# Fitting a nanobody to the loops of a pentapeptide repeat protein

Loops offer a binder an awkward mix of chemistry. At this site on a pentapeptide repeat-containing protein from Chromatiales, acidic and basic side chains lie among small nonpolar patches and stretches of backbone. A binder has to cover the greasy parts without burying an unpaired charge or crowding like charges together.

The target sequence: MPNEDQLIQFLYHGDFENFNKALEQMASRSIRGANLCGLDLRQLDAAGLDMRDCHLRRSDLRGLDLSTALLDGASIGGAKISGTLFPKNLGAEEINLSLVHGTRLRTIED

The starting binder, a 113-residue nanobody: DVQLQASGGGSVQAGGSLRLSCVASQNINDFIYMGWYRQVPGSQRERVALIARGRTNYAGSVEGRFTISRDNAKNSIYLQMNNLKPEDSAVYYCRAGSDYSYWGQGTQVTVSS

The predicted pose of the binder on its target:
Amino acid sequence: MPNEDQLIQFLYHGDFENFNKALEQMASRSIRGANLCGLDLRQLDAAGLDMRDCHLRRSDLRGLDLSTALLDGASIGGAKISGTLFPKNLGAEEINLSLVHGTRLRTIED
Amino acid sequence: DVQLQASGGGSVQAGGSLRLSCVASQNINDFIYMGWYRQVPGSQRERVALIARGRTNYAGSVEGRFTISRDNAKNSIYLQMNNLKPEDSAVYYCRAGSDYSYWGQGTQVTVSS
Repeated sequence: MPNEDQLIQFLYHGDFENFNKALEQMASRSIRGANLCGLDLRQLDAAGLDMRDCHLRRSDLRGLDLSTALLDGASIGGAKISGTLFPKNLGAEEINLSLVHGTRLRTIED
Repeated sequence: DVQLQASGGGSVQAGGSLRLSCVASQNINDFIYMGWYRQVPGSQRERVALIARGRTNYAGSVEGRFTISRDNAKNSIYLQMNNLKPEDSAVYYCRAGSDYSYWGQGTQVTVSS
């Protein structure tokens, strides 16, 4: 079974098929804190994915369904987000602040 | 430790409906996500439906036919499965996650043509 290092290497190589398969076998659905800057993530299956504290500067997130992902502490400065669906507990002002200034995303807790 | 008890499986004719239930041993508000997976022999588990952060996500093969829901008062999630097809036959598992993911025992769904 893949370990955490192998899991992230799938993303670096754009191997989303093996990434998605490996993720379902892991003890948790998490890439928390991963450095994903500049990556094309449009094929990522982000359902229920813990992406907290991820570095997503200048990544390509277009069309991605992040609505069930965890994004607390992630940063998206300069990312491409046309058509990206964000979680309900993440406000548009917070998203824009992170896009423009690279600040870490903060969610609204219920 | 978290325990998840899934139920509601059974046999049904194609076009029929079933409702699966999954009861957690703790407050489900403590989970970041919950969902339903299914598995046929010889294949990996596939995600069918997931609920998190006020949103739902469905596999394309079940969208429009299956509905995931949660009831915080009963510490439960449900999967309403309508217009069932033989290819929906599988063992269905509920899953809940926070820092760890937990799996329930499987419940068999069999759809006959």

Every structure and binding effect described here is computed, not measured. Numbering runs sequentially along each chain, without an antibody scheme. A script chooses the replacements, all in the nanobody, and each variant is built on and compared with the running best.

## CDR3 and the target's Ala27 loop

S101R replaces a serine whose backbone hydrogen bonds to that of the target's Ala27. The prediction is affinity-enhancing, and this becomes the running best. Arg101 only grazes Ala27, but the binder's Tyr33 moves from target Arg29 to Gly48 and Leu70, and its Arg95 no longer sits near Arg29's like charge. The benefit may come from this resettling.

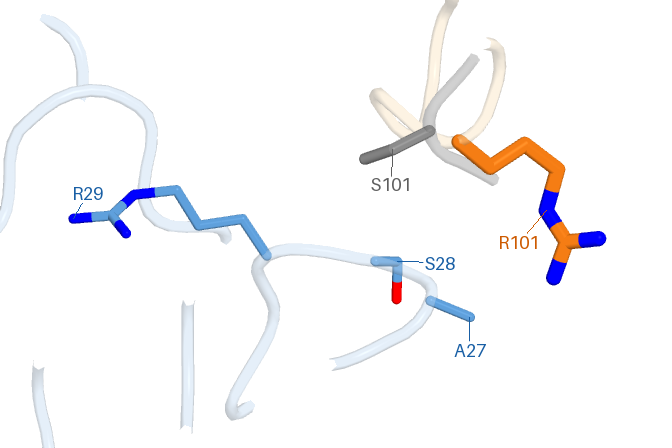
S101R beside target Ala27, Ser28 and Arg29, with the old side chain gray, the new one orange and the target's residues blue. Only one of the repeated predictions is pictured each time, with dashes for its possible hydrogen bonds; the text follows the consensus of the predictions, so the two can differ.

## CDR1 and the Gly48–Leu70 patch

I32W and Y33L change an isoleucine touching target Leu70 and a tyrosine touching Gly48 and Leu70. This variant is predicted to bind more tightly than the running best, and both replacements are kept. Trp32 spans Gly48 and Leu70, while Leu33 retains Gly48. A broad ring plausibly suits this nonpolar patch, though neither replacement can be credited separately.

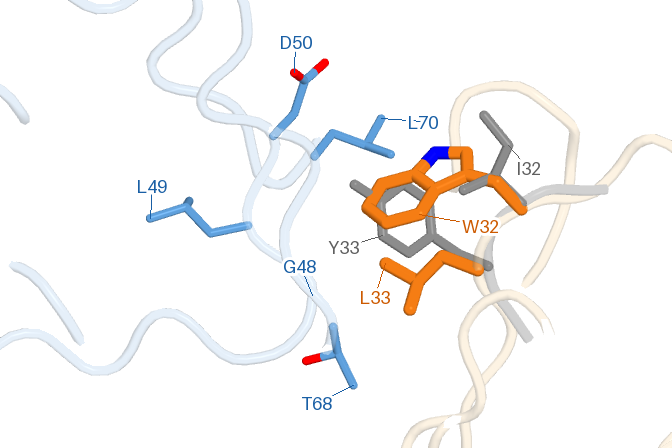
I32W and Y33L with target Gly48, Asp50, Thr68 and Leu70.

L33K puts a charge where leucine rests against target Gly48. The binder's predicted hold is far weaker, so leucine stays. No reliable pose emerges, perhaps because lysine's charge is unwelcome on a nonpolar spot near the target's Arg29.

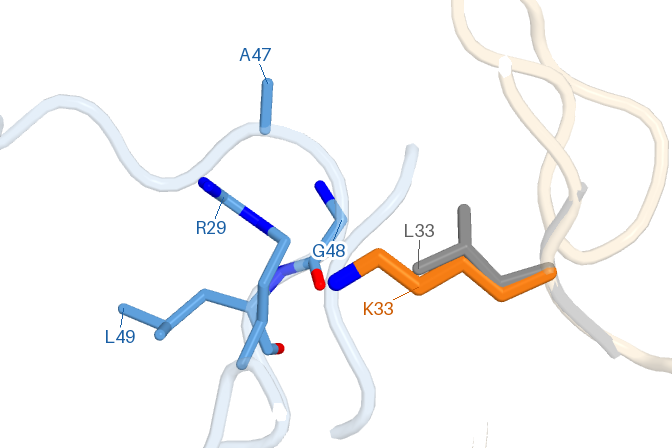
L33K, laid onto the earlier design's pose, with target Arg29, Ala47 and Gly48.

W32R removes the ring covering target Gly48 and Leu70. It is predicted to reduce affinity and is dropped. Arg32 keeps Leu70 and forms a salt bridge with target Asp72, but loses Gly48. An exposed ion pair apparently does not repay the lost coverage.

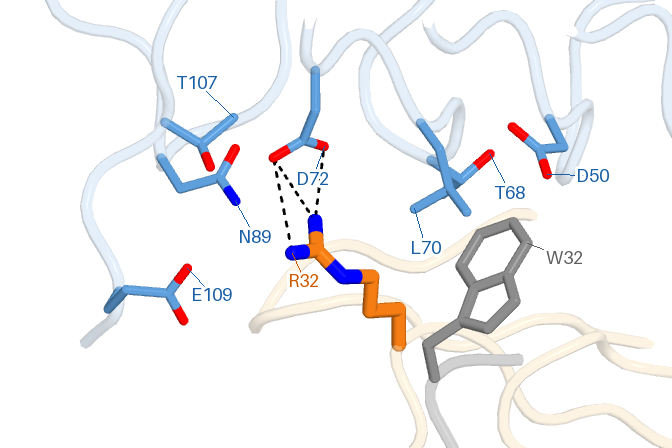
W32R with target Asp50, Leu70 and Asp72.

## CDR2 and CDR3 across the site

A52S, G54H and S98N alter an alanine against target Thr68 and two residues without lasting contacts. This variant is expected to bind far less tightly, and is set aside. Ser52 keeps Thr68, His54 reaches target Lys88 and Asn89, and Asn98 finds no partner. The binder's Arg47 loses its salt bridge to Glu24, and its Arg95 a bond to the Met26 backbone. The blame cannot be apportioned.

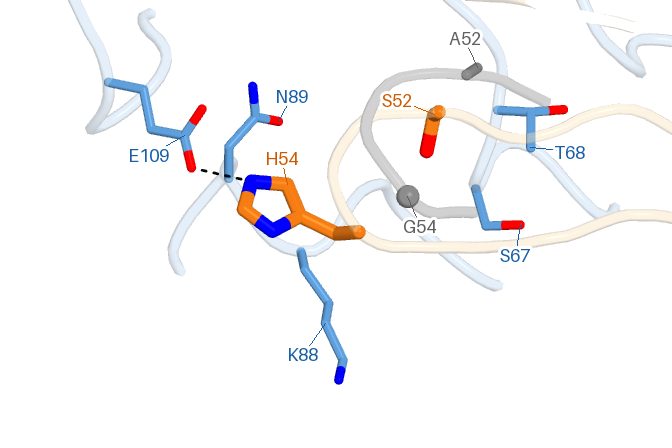
G54H and A52S with target Thr68, Lys88 and Asn89.

N57S and D99N change an asparagine lying against target Ala47 and an aspartate skimming Ala27 and Ser28. The modelled hold is weaker, and neither is kept. Ser57 hydrogen bonds to target Asp65 but leaves Ala47, while Asn99 stays peripheral. The nanobody repositions and loses links to target Glu24, Met26 and Lys88, which may outweigh the new bonding.

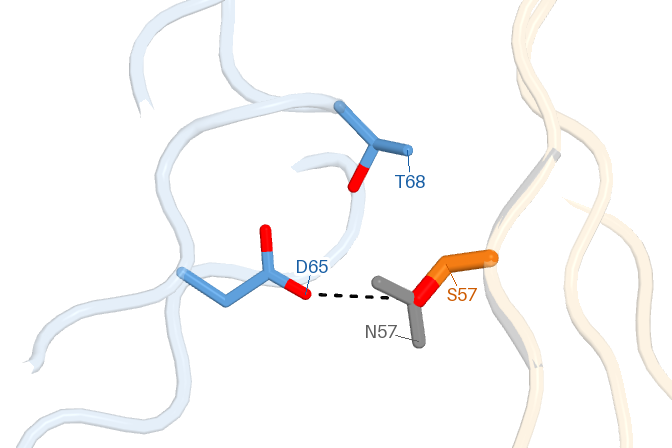
N57S with target Asp65 and Thr68, the old binder laid onto the new pose.

R95T shortens an arginine that hydrogen bonds to the backbone of target Met26 and Ala27. The prediction is strongly affinity-reducing, so arginine remains. Thr95 makes no lasting contact, and the binder's Trp32 slips off Gly48. In this pose, the arginine's reach seems to help anchor CDR3.

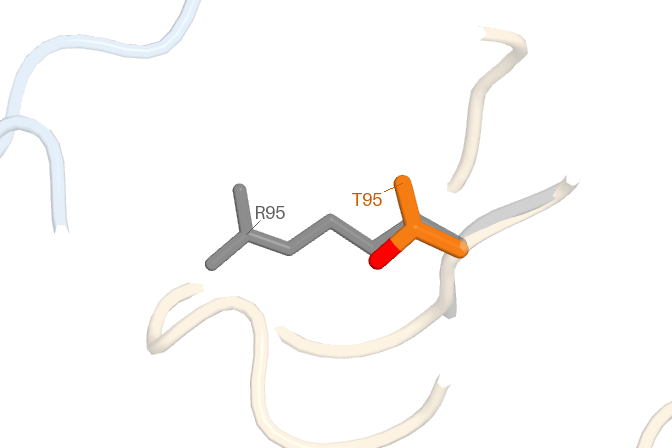
R95T, with the old binder laid onto the new pose and no target residue close enough to draw.

L33Y, G54H and R55G replace the leucine on target Gly48, a glycine with no regular partner, and an arginine against target Ser67 and Lys88. The resulting variant is predicted to bind more tightly, and all three replacements enter the running best.

The nanobody settles differently. Tyr33 covers target Arg29 and Gly48, and Trp32 trades Gly48 for Ser28 and Ser30. His54 lies against target Lys88 and Asn89, bonding backbone to backbone with the former and hydrogen bonding to the latter. Gly55 merely brushes the surface. Histidine also appeared in a losing variant, so it may need the room that Gly55 leaves, although nothing isolates that effect.

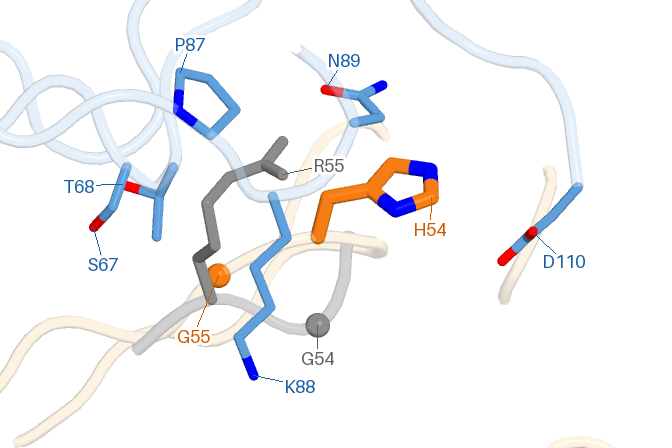
G54H and R55G with target Ser67, Lys88 and Asn89, the old binder laid onto the new pose.

N57R and D99E lengthen two side chains: the asparagine, which now touches target Ala47 and hydrogen bonds to Asp65, and the aspartate near Ala27 and Ser28. The computed hold is weaker, and both are discarded. Arg57 gains a salt bridge to target Asp45 and still touches Ala47 and Asp65, but without the hydrogen bond. Glu99 remains marginal. Asparagine may simply fit better, though the two effects are entangled.

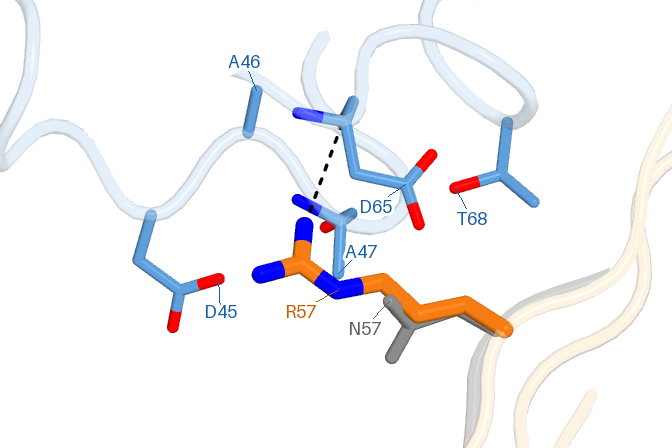
N57R with target Asp45, Ala47 and Asp65.

D99N by itself removes the charge skimming target Ala27 and Ser28. It is predicted to be about affinity-neutral, and aspartate stays. Asn99 makes the same faint contacts, so the charge seems dispensable. That casts suspicion on Ser57 in the earlier pairing, albeit in another pose.

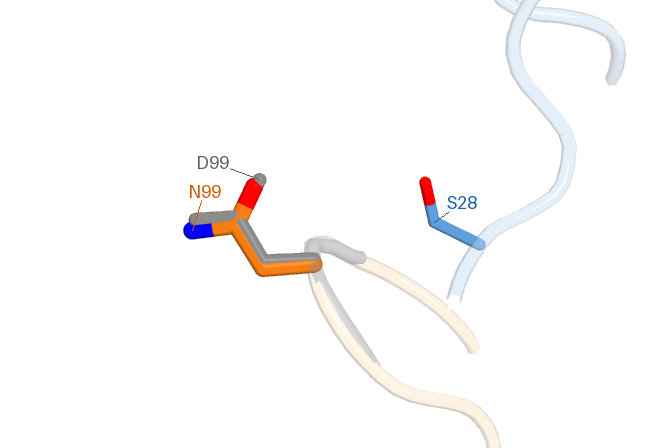
D99N beside target Ser28.

H54N, S98L and D99L replace the histidine bonded to target Lys88 and Asn89, plus two polar residues at the edge of the Ser28 loop. The variant is predicted to bind far less tightly and is not kept. It has no dependable pose. Losing the ring and exposing greasy leucines are both plausible causes.

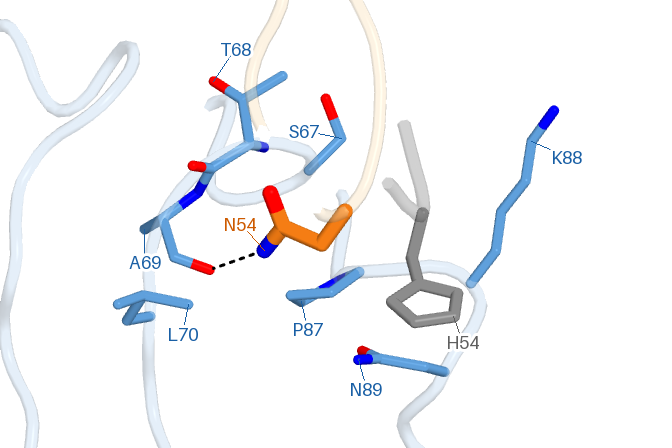
H54N with target Pro87, Lys88 and Asn89.

## Backbone and side chains at the loop edges

G55D adds an acid where glycine brushes target Ser67 and Thr68. The predicted hold is far weaker, so glycine stays. No pose can be trusted here either. Arginine was accommodated in the earlier arrangement, but this one may need glycine's small size or flexibility, or may not tolerate a negative charge.

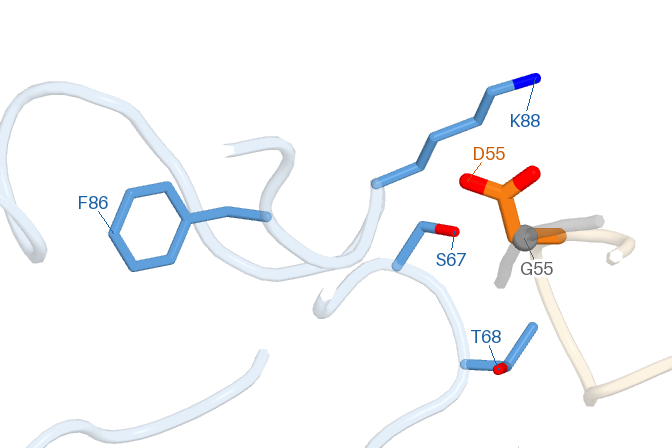
G55D with target Ser67, Thr68 and Lys88.

D99P returns to the aspartate at the fringe of target Ala27 and Ser28. It is predicted to reduce affinity sharply and is dropped. Pro99 grazes the same residues, yet the binder's Leu50 loses target Gly48 and Thr68. Since asparagine is tolerated, proline's rigid backbone is the likelier problem than the missing charge.

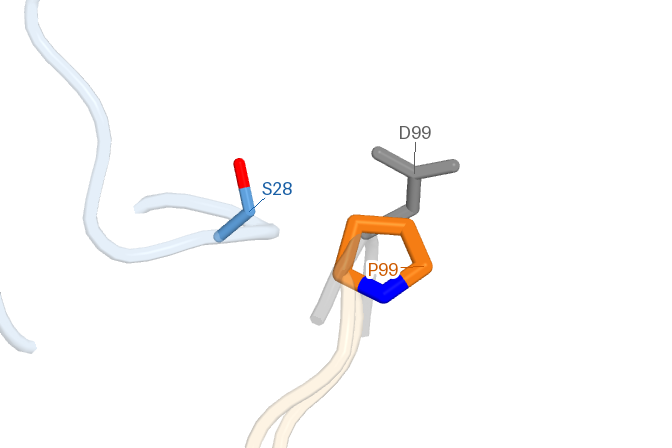
D99P beside target Ser28.

T56N changes a threonine whose backbone hydrogen bonds to target Ser67. This variant is expected to bind far less tightly, so threonine remains. Asn56 loses that bond and only grazes target Thr68. Threonine's branched side chain may hold the backbone in a bonding position.

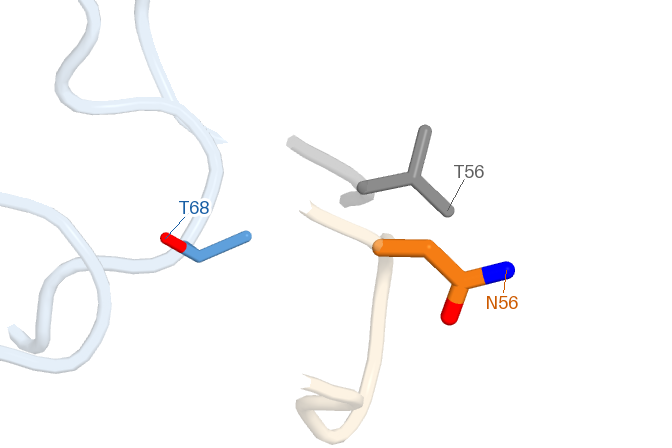
T56N beside target Thr68.

## Around the target's Glu24

A52L, Y100M and R101S replace the alanine on target Thr68, a tyrosine skimming Ala27 and Ser28, and an arginine that is now well engaged. Arg101 forms a salt bridge with target Glu24, touches Ser28 and hydrogen bonds to the backbone of Leu23 and Met26. The modelled hold is far weaker, and nothing is kept. No convincing pose forms, perhaps because that network is gone or because Leu52 crowds Thr68.

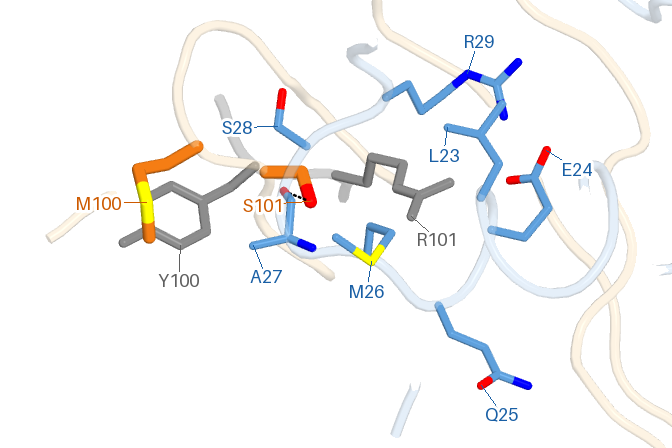
R101S and Y100M with target Leu23, Glu24, Met26 and Ser28.

R95I removes an arginine that now forms a salt bridge with target Glu24. The prediction is roughly affinity-neutral, leaving the running best unchanged. Ile95 has no lasting contact, while the binder's Arg101 gains a backbone bond to Ala27. Threonine was costly here in the earlier pose, so Arg95 may matter less now that Arg101 serves Glu24, or isoleucine may simply suit the position better.

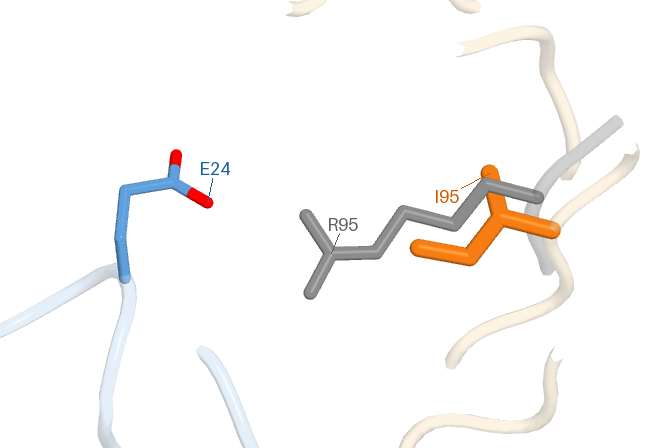
R95I beside target Glu24.

R101P replaces only the arginine tied to target Leu23, Glu24, Met26 and Ser28. The variant is predicted to bind less tightly and is set aside. Pro101 just brushes Ala27, and the binder's Leu50 loses Gly48 and Thr68. Proline can supply neither the charge nor the hydrogen bond donors, which probably explains the loss.

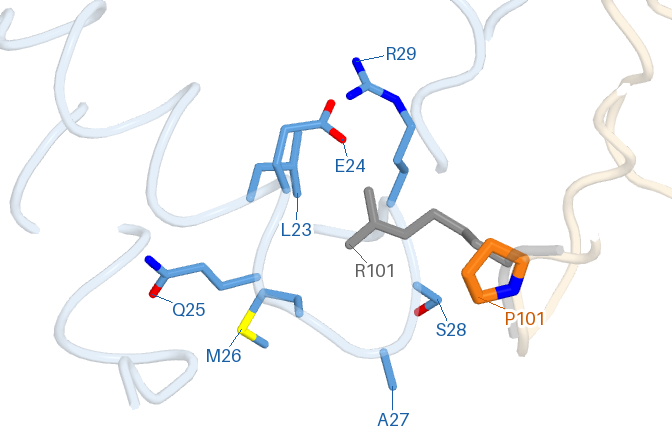
R101P with target Leu23, Glu24, Met26 and Ala27.

## The rim of the interface

Y100K swaps the tyrosine skimming target Ala27 and Ser28 for lysine. The predicted hold is stronger, and this becomes the running best. Lys100 is just as peripheral, and the only added contact is between the binder's Arg47 and target Ala47. The contacts do not really explain the gain.

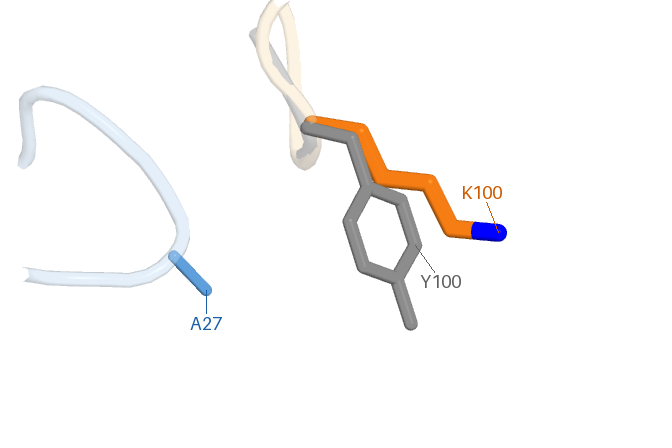
Y100K beside target Ala27.

R53K changes an arginine that forms a salt bridge with target Glu109. It is predicted to be about affinity-neutral, and arginine stays. Lys53 has no lasting partner, while the binder's His54 adds a contact with Pro87. The bridge may be worth little, or the new contact may offset it.

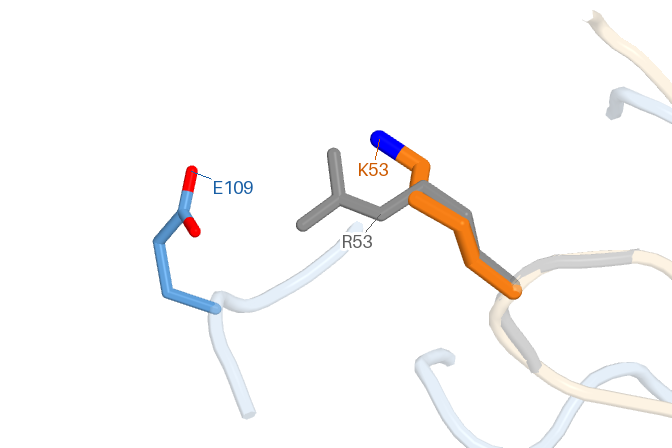
R53K beside target Glu109.

## What this target asks of a binder

The best design overall carries I32W, G54H, R55G, Y100K and S101R, with position 33 back at tyrosine. It is predicted to bind far better than the starting nanobody, through a confidently modelled interface.

Its sequence: DVQLQASGGGSVQAGGSLRLSCVASQNINDFWYMGWYRQVPGSQRERVALIARHGTNYAGSVEGRFTISRDNAKNSIYLQMNNLKPEDSAVYYCRAGSDKRYWGQGTQVTVSS

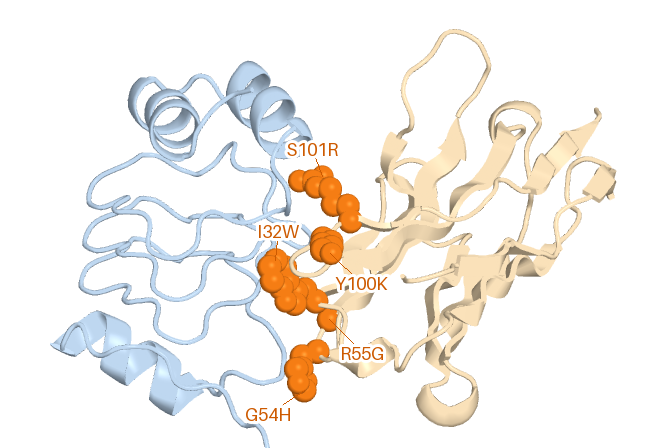
The final complex, with the target pale blue, the binder pale orange and side chains that differ from the start as orange spheres.

The predictions favor broad, uncharged side chains in CDR1: Trp32 over target Leu70 and its neighbors, and Tyr33 across Arg29 and Gly48. In CDR3 they favor Arg101, which can pair with target Glu24 while donating hydrogen bonds to nearby backbone. Lysine at 100 is preferred to tyrosine for unclear reasons.

In CDR2, the favored arrangement has Leu50 and a small Ala52 against target Thr68, and His54, accompanied by Gly55, against Lys88 and Asn89. Thr56 presents its backbone to target Ser67, and Asn57 meets Ala47 and Asp65. The charge at 99 and the salt bridges from 53 and 95 look negotiable, though Arg95 appears to matter in the earlier pose.

The predictions argue against positive charges at 32 and 33, aspartate at 55, asparagine at 56 and proline at 99 or 101. On this surface, a new salt bridge seems a poor trade for close packing or a well-placed hydrogen bond.